# Designing a minibinder against a carboxymuconolactone decarboxylase-like protein: a worked series of swaps

The target is a carboxymuconolactone decarboxylase-like domain-containing protein from the Bacteroidota/Chlorobiota group.

Target sequence: MLRPFLRRALSRTEASLGVPVDYLRYVADHDPAALLKFGLLQPATAHRKVLPPEVYHAARIAATQAADCGTCVQVEVNAARASGVAPEAIRAVLAGEPLSVPEADAVSFARMTAGGEDPTEPRQRLRERFGDRGVVELALAVATAQAYPTIKRALGFATACSRVEVEV

Starting binder design: MTLSEIFDAIINSEEFQKDFQEAKAKSTSSDSDIFLKVFDYHLEEALNEIDDFDEESEEFADEAVDLFNKLSLILLKLD

Modelled complex:
Amino acid sequence: MLRPFLRRALSRTEASLGVPVDYLRYVADHDPAALLKFGLLQPATAHRKVLPPEVYHAARIAATQAADCGTCVQVEVNAARASGVAPEAIRAVLAGEPLSVPEADAVSFARMTAGGEDPTEPRQRLRERFGDRGVVELALAVATAQAYPTIKRALGFATACSRVEVEV
Amino acid sequence: MTLSEIFDAIINSEEFQKDFQEAKAKSTSSDSDIFLKVFDYHLEEALNEIDDFDEESEEFADEAVDLFNKLSLILLKLD
């Protein structure tokens, strides 16, 4: 009975995200304990207390773009819209168009971090604007945004990459 | 009785705890793997006693997400 239970929870997750979660079904089929432990990432993924949503989600979208060319960017866009981020701001991040100063800094922070570079200057500017707590939230946002596309790629569910045509 | 109440009844039962400890003594698998195997057995028995249990229902789907999170927290404490 555990397997139908896990499949039902994943189908609910799939419906909520609006994208396929076949990579999580693969984990469920081969290591249900791993799936359940991976689920513990969700509270960390959602942690935002001091950052404005447009800054937080700009970082998540940029980090996800750096790590995935599939449906994971759509998940982050949907989450940004659900948080009230304006469609124009989301499109600017996706297209690499000019952003407000704090959004541009969040994108630079995310891309440098994801690329293995120390984001010294954008981190300092973000700290000046949002404090140490804001920097912690951005670090967590980038790390958790990369976790999902990374495990998906490692398991072979990202091999057919195409540019995401995002609905904003 | 809700699925959450059924889960709690299983996990807190003497029968489950005995089976879990016995399985741990006989296996080299992780505590998490053993817990899930023993839990699966007890869950199947409990749900088989429900005449109209429908795993396709929206009620089951809603409860499945909550119980997924409950199981995740339990496994965290085992490891």

Every structure and every outcome below was computed, and none of it comes from a binding experiment.

## 1. L36S and A61V

This design put serine at Leu36 in helix 3 and valine at Ala61 in helix 4. Against the starting design, the pair is predicted to be very harmful. Leu36 had been resting on a greasy patch of the target made by Leu2, Pro32, Ala33 and Leu36, while the binder's Ala61 only grazed the target's Arg8 and Arg12. With both swaps in, the model no longer settled on a trustworthy placement, so there are no new contacts to read. Serine is small and polar, which probably suits that greasy patch badly, but the pair can't be separated here. The starting design remained the current lead.

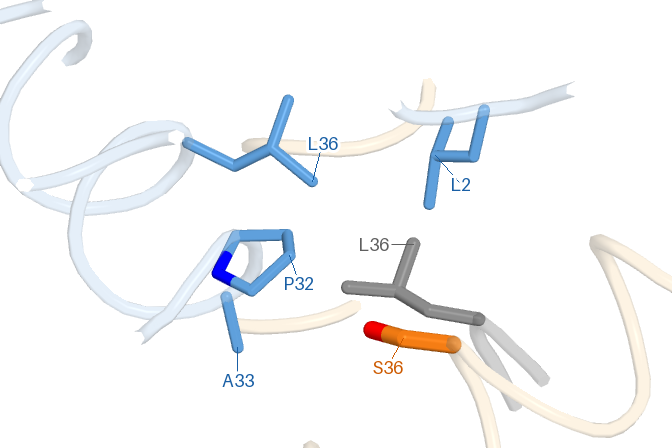
Close-up of L36S, with the old side chain in gray, the new one in orange and the target's Leu2, Pro32, Ala33 and Leu36 in blue. These views use one predicted model apiece and draw its polar contacts as dashes; the text follows the consensus of the predictions, so the two can differ.

## 2. L43F and L75I

Here helix 3 took phenylalanine at Leu43 and helix 4 took isoleucine at Leu75. The two together are predicted to be harmless: the design scores level with the current lead, so the starting design stayed in place. Phe43 kept Leu43's contact with the target's Met1 and added Phe5. Ile75 held on to the target's Leu36 but exchanged Ala33 for Lys37. Elsewhere, the binder's Phe60 let go of the target's Phe5 and Arg8. Both swaps trade one greasy side chain for another, which may be why so little changed.

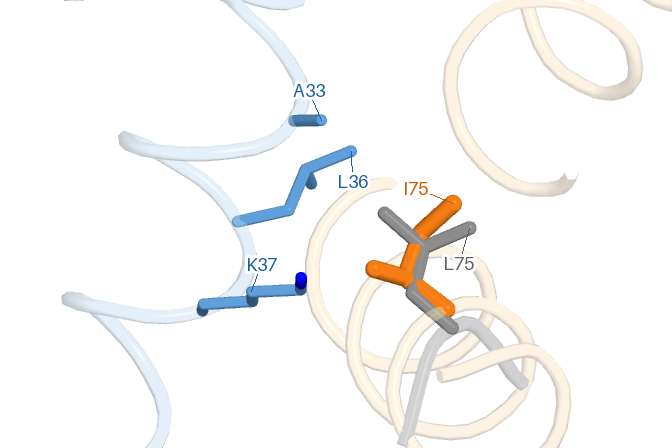
Close-up of L75I with the target's Ala33, Leu36 and Lys37.

## 3. F7L and L47F

Next came leucine at Phe7 in helix 1 and phenylalanine at Leu47 in helix 3. This design scores above the starting design, a plain gain, and it became the current lead. Position 7 had no steady contact with the target before or after. Leu47 had touched only the target's Met1, whereas Phe47 reached both Met1 and Phe5. The binder's Ser32 also picked up a hydrogen bond to the target's Lys37. A larger aromatic side chain offers more greasy surface to Met1 and Phe5, a likely reason for the gain, though F7L came along and its share is unknown.

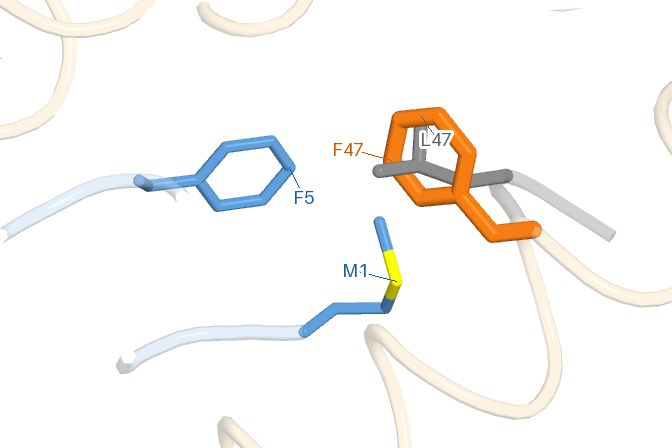
Close-up of L47F with the target's Met1 and Phe5.

## 4. E49K and A64S

This design placed lysine at Glu49, near the end of helix 3, and serine at Ala64 in helix 4. It is predicted to be helpful, plainly so, and it replaced the current lead. Neither swap changed its own contacts: position 49 touched nothing on the target either way, and Ser64 sat against the target's Phe5, Arg8 and Ala9 just as Ala64 had. What did change lay in the loop before helix 4, where the binder's Glu55 and Glu56 now formed salt bridges with the target's Arg7. Those new charge pairs may have helped, but the contacts don't show which swap, if either, brought them about.

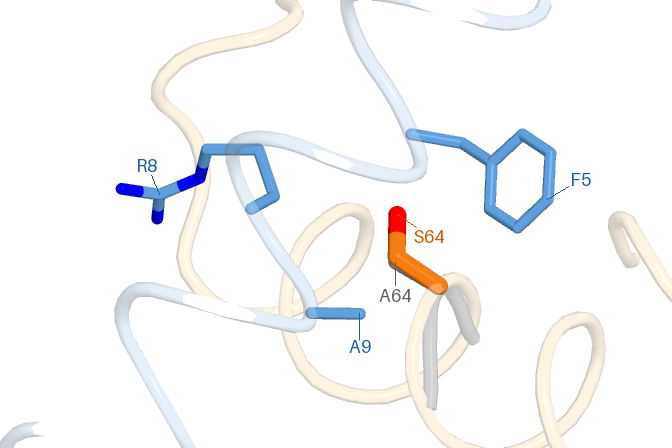
Close-up of A64S with the target's Phe5, Arg8 and Ala9.

## 5. D66K

A single swap this time: Asp66 in helix 4 became lysine. It scores above the current lead by a plain margin and was carried forward. Neither side chain had a steady contact with the target, so the gain didn't come from a new bond at this position. Around it, the binder's Leu43 and Phe47 gained contact with the target's Phe5, while Ala61, Val65 and Leu71 each lost one. The contacts don't settle the matter. One possible reason is that the binder is crowded with acidic residues, and a lysine would ease the repulsion among them.

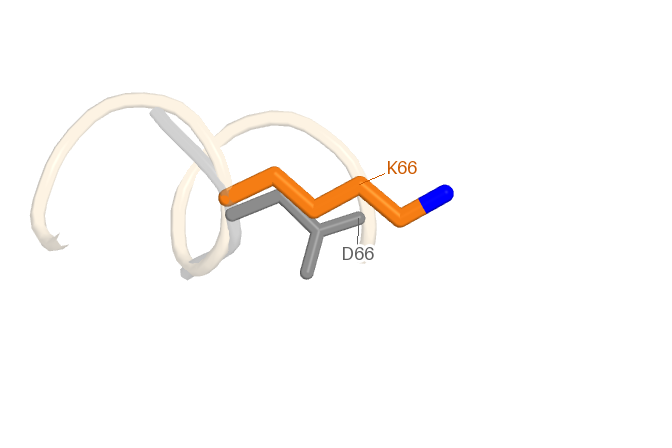
Close-up of D66K, where no target residue is close enough to be drawn.

## 6. F60L and F68Q

Two helix 4 phenylalanines were replaced, Phe60 by leucine and Phe68 by glutamine. The design is predicted to be very harmful, and the current lead stood. Phe60 had covered the target's Pro4, Phe5 and Arg8, and Leu60 kept only Phe5. Phe68 had been set among the target's Leu6, Ala9, Leu35, Leu36 and Gly39, and Gln68 lost Leu35 and Gly39. A polar glutamine among mostly greasy neighbors is a likely part of the problem, though the two swaps were never tried apart.

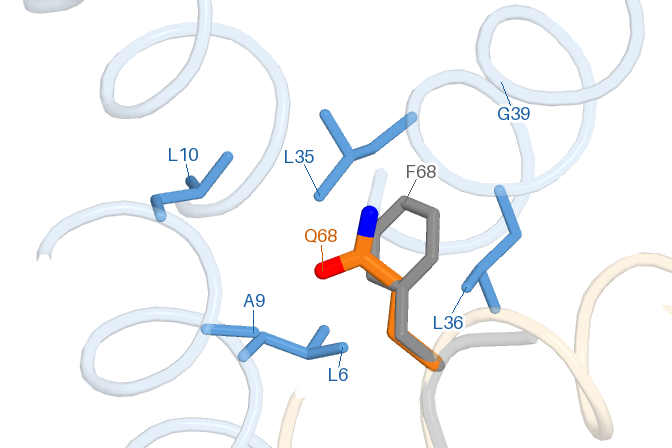
Close-up of F68Q with the target's Leu6, Ala9, Leu10, Leu35, Leu36 and Gly39.

## 7. D33L and D40S

In helix 3, Asp33 became leucine and Asp40 became serine. This design scores far below the current lead, which was kept. The binder's Asp33 sits near the target's Asp31, two like charges, so removing one might have been expected to help. Leu33 did little more than graze the target's Ala33. Asp40 had hydrogen-bonded to the backbone of the target's Met1 and Leu2 while lying against Leu2. Ser40 kept the hydrogen bonds but lost the contact with Leu2's side chain. Serine's smaller size could account for that lost contact, but not with any certainty for the whole drop.

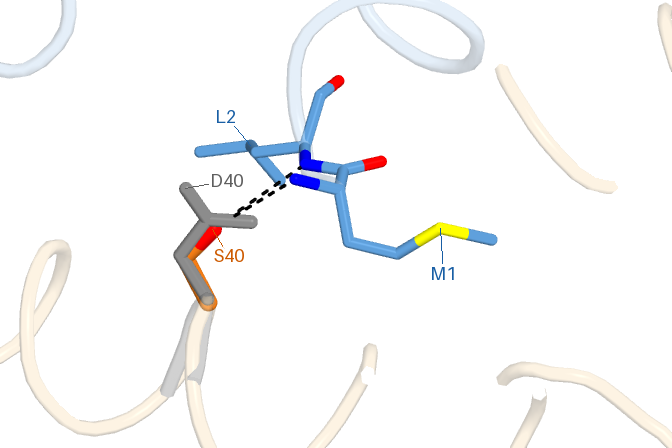
Close-up of D40S with the target's Met1 and Leu2.

## 8. L36F

Leu36 was changed again, alone this time, to phenylalanine. The swap is predicted to be very harmful, so the current lead didn't move. On paper the contacts look intact: Phe36 still met the target's Leu2, Pro32, Ala33 and Leu36, exactly as Leu36 had. The one nearby loss was the binder's Glu44 coming away from the target's Met1. The contact list therefore doesn't explain the size of the drop. Phenylalanine is bulkier than leucine, and the likeliest reading is that this spot has little room to spare.

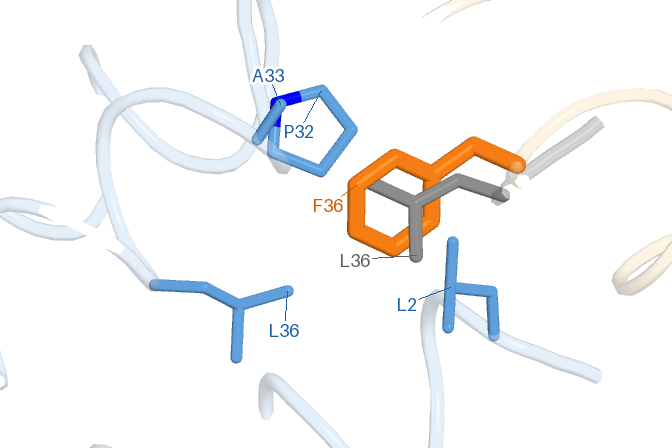
Close-up of L36F with the target's Leu2, Pro32, Ala33 and Leu36.

## 9. D40T and L43F

This design combined threonine at Asp40 with phenylalanine at Leu43, both in helix 3. It scores far below the current lead, which carried on unchanged. Thr40 still touched the target's Leu2 but lost Asp40's hydrogen bonds to the backbone of Met1 and Leu2. Phe43 kept Met1 and lost Phe5, and the binder's Phe47 lost Phe5 as well. L43F had been harmless in the starting design when paired with L75I, so the change at Asp40 is the stronger suspect, perhaps through those missing hydrogen bonds. The lead had changed since then, however, so this is not proof.

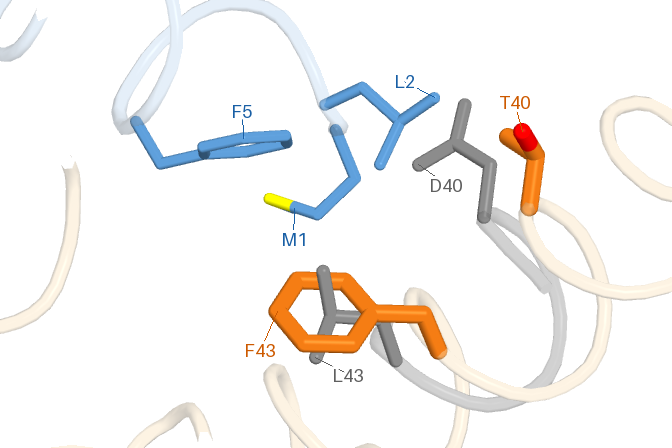
Close-up of L43F and D40T with the target's Met1, Leu2 and Phe5.

## 10. F47I and L75A

Isoleucine went in at Phe47 in helix 3 and alanine at Leu75 in helix 4. Together they are predicted to be very harmful, and the current lead was retained. Ile47 still met the target's Met1 but no longer Phe5. Leu75 had been lying against the target's Ala33 and Leu36, and Ala75 gave up both for a faint touch on Lys37. Both swaps remove greasy surface, and alanine removes a great deal of it, which probably matters. The blame can't be divided between them.

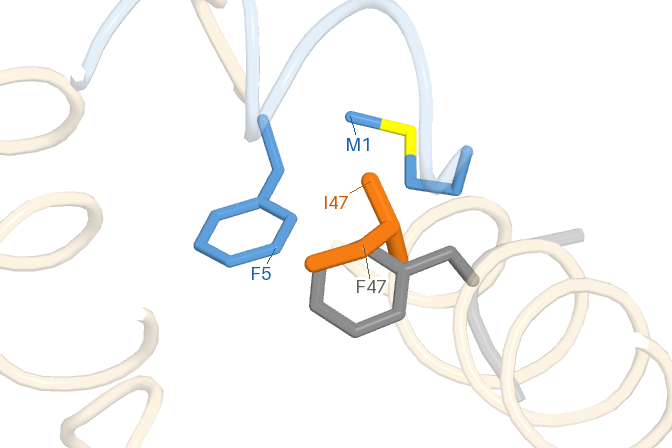
Close-up of F47I with the target's Met1 and Phe5.

## 11. F47V and S57E

Phe47 was swapped for valine, and Ser57, in the loop before helix 4, for glutamate. The design scores below the current lead, by a plain margin rather than a large one, and was dropped. Val47, like Ile47 before it, held the target's Met1 and lost Phe5. At position 57, the hydrogen bond from the binder's backbone to the target's Arg8 disappeared, leaving Glu57 with only a light touch there. The binder's Glu56 also lost its salt bridge with the target's Arg7. Valine's smaller size likely explains the lost Phe5 contact, while the cost of S57E alone is unknown.

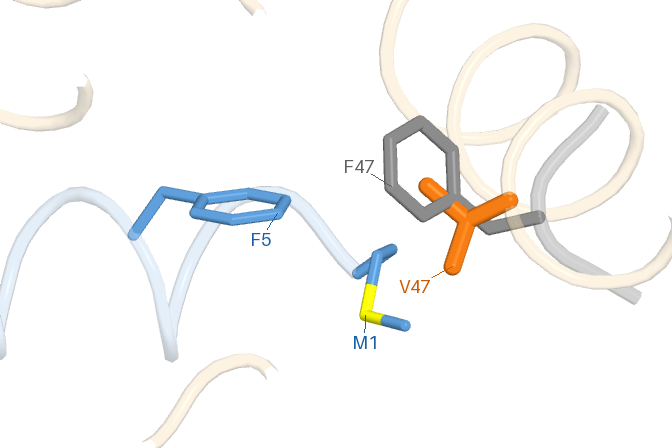
Close-up of F47V with the target's Met1 and Phe5.

## 12. E55Y and L75V

This design had tyrosine at Glu55 in the loop and valine at Leu75 in helix 4. It is predicted to be harmful, again plainly, and the current lead held. Glu55 had touched the target's Pro4, and its backbone had hydrogen-bonded to Arg8. Tyr55 lay against Met1 instead. Val75 lost the target's Ala33 and Leu36 and met only Lys37. Valine is shorter than leucine, which may be why it fell short of that greasy pair, but E55Y could have contributed too.

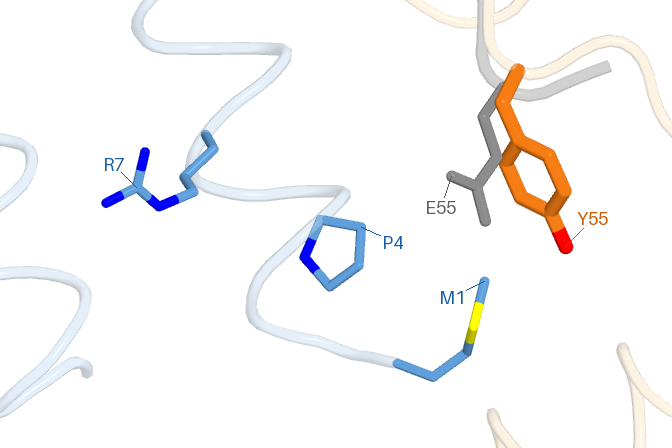
Close-up of E55Y with the target's Met1, Pro4 and Arg7.

## 13. I11L and L76A

Leucine replaced Ile11 in helix 1, and alanine replaced Leu76 near the end of helix 4. The pair is predicted to be helpful, a plain gain, and this design became the current lead. Position 11 had no steady contact with the target in either form. Leu76 had rested on the target's Leu40, and Ala76 hardly reached it, so a contact was lost where the swap was made. Meanwhile the binder's Glu58, already paired with the target's Arg12, formed a second salt bridge with Arg8. That may have contributed, but the contacts don't tie it to either swap.

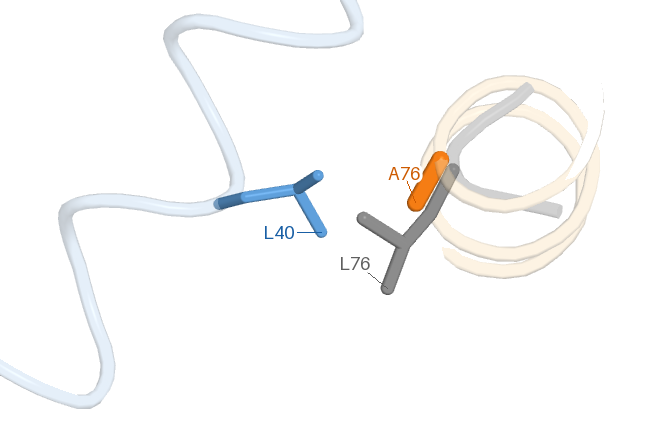
Close-up of L76A with the target's Leu40.

## 14. E55Y and E58Q

Tyrosine returned at Glu55, this time with glutamine at Glu58, the first residue of helix 4. The result is predicted to be harmless: it scores level with the current lead, which stayed. Tyr55 again left the target's Pro4 for Met1. Glu58 had bridged the target's Arg8 and Arg12, and the uncharged Gln58 kept only a slight touch on Arg12. Losing two salt bridges without a penalty is surprising. Tyrosine's new contact with Met1 may have offset it, though the contacts can't confirm that.

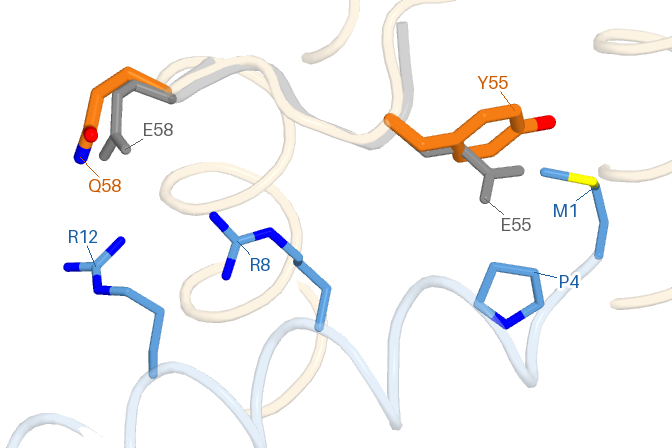
Close-up of E55Y and E58Q with the target's Met1, Pro4, Arg8 and Arg12.

## 15. D40S and L43F

Helix 3 received serine at Asp40 and phenylalanine at Leu43. This design scores far below the current lead, so nothing was carried forward. Ser40 stayed against the target's Leu2 but lost the hydrogen bonds to the backbone of Met1 and Leu2. Leu43 had made good contact with the target's Met1, Leu2 and Phe5, while Phe43 only skimmed the first two. The binder's Leu3, Leu7 and Phe47 all came away from Phe5 as well. The lost hydrogen bonds are again a plausible cause, with Phe43's poorer contact a second one.

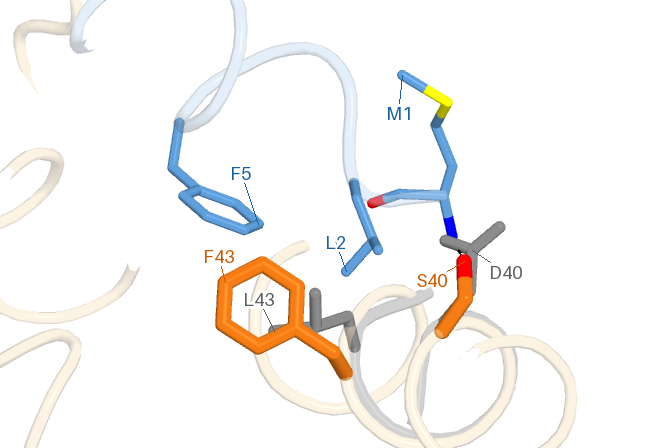
Close-up of D40S and L43F with the target's Met1, Leu2 and Phe5.

## 16. E55M

Glu55 was swapped alone, for methionine. It is predicted to be harmless, with no real difference from the current lead, which was kept. Met55 held on to the target's Pro4 and added Met1, while the binder's Leu75 lost its touch on Lys37. A flexible, greasy side chain is a natural partner for Pro4 and Met1, yet the added contact brought no predicted gain.

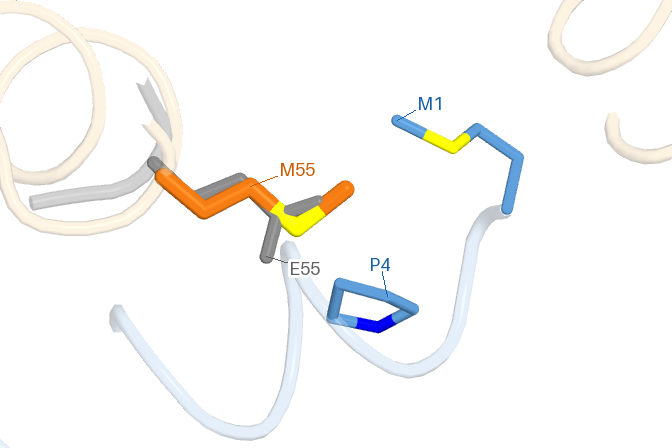
Close-up of E55M with the target's Met1 and Pro4.

## 17. E44F and E58W

Two acidic residues became aromatic: Glu44 in helix 3 turned into phenylalanine and Glu58 in helix 4 into tryptophan. The design is predicted to be very harmful, and the current lead stayed. Glu44 had hydrogen-bonded to the backbone of the target's Met1, and Phe44 scarcely met that residue. Trp58 lay against the target's Arg12 but could no longer form salt bridges with Arg8 and Arg12. Since E58Q lost those bridges harmlessly alongside E55Y, their loss alone is a doubtful explanation. Tryptophan's bulk or the missing Glu44 hydrogen bond may matter more.

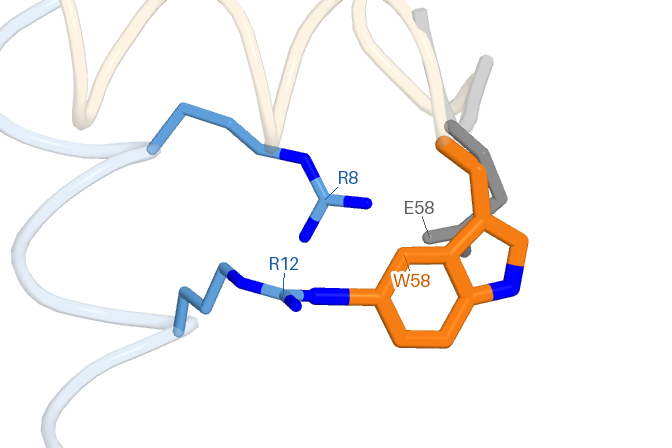
Close-up of E58W with the target's Arg8 and Arg12.

## The overall best

The best design overall was the one reached with I11L and L76A. It carries F7L, I11L, L47F, E49K, A64S, D66K and L76A, and is predicted to be far better than the starting design.

Best binder design: MTLSEILDAILNSEEFQKDFQEAKAKSTSSDSDIFLKVFDYHLEEAFNKIDDFDEESEEFADESVKLFNKLSLILAKLD

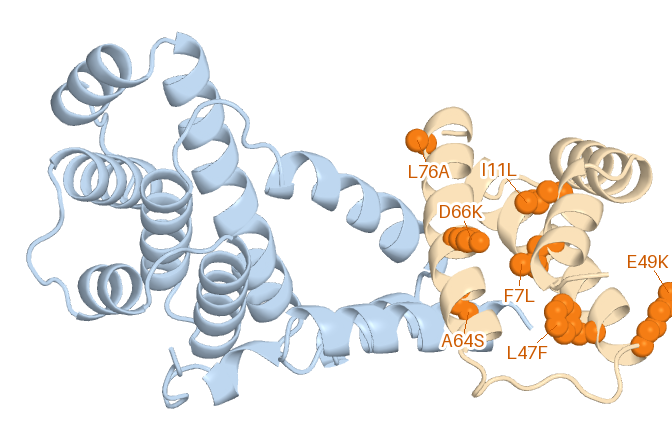
The whole complex, with the target in pale blue, the binder in pale orange and the side chains that differ from the start as orange spheres.

## What this target wants from a binder

The predictions favor a greasy core on helices 3 and 4, facing the target's N-terminal stretch and the helix around its Leu36. Position 36 has the clearest case: leucine is favored, and phenylalanine alone was very harmful. At position 47, phenylalanine is favored for reaching both Met1 and Phe5, though every swap there had a partner. Leucine looks best at 75, where isoleucine was tolerated and designs with valine or alanine fell. Phe60 and Phe68 are best left aromatic, although they were only tested together.

Polar groups matter at the edges. Asp40 should probably stay, since all three designs that replaced it dropped sharply, each with a second swap. Glu44 may deserve the same care. Acidic residues at 58 and 62 suit the target's Arg8 and Arg12, but only 58 was tested, and glutamine passed there alongside E55Y. Position 55 is forgiving.

Away from the interface, lysine in place of an acidic residue went with gains at 49 and 66, and only the second was tested alone. What to avoid, then, is polar or undersized side chains in the greasy core, extra bulk at 36, and giving up Asp40.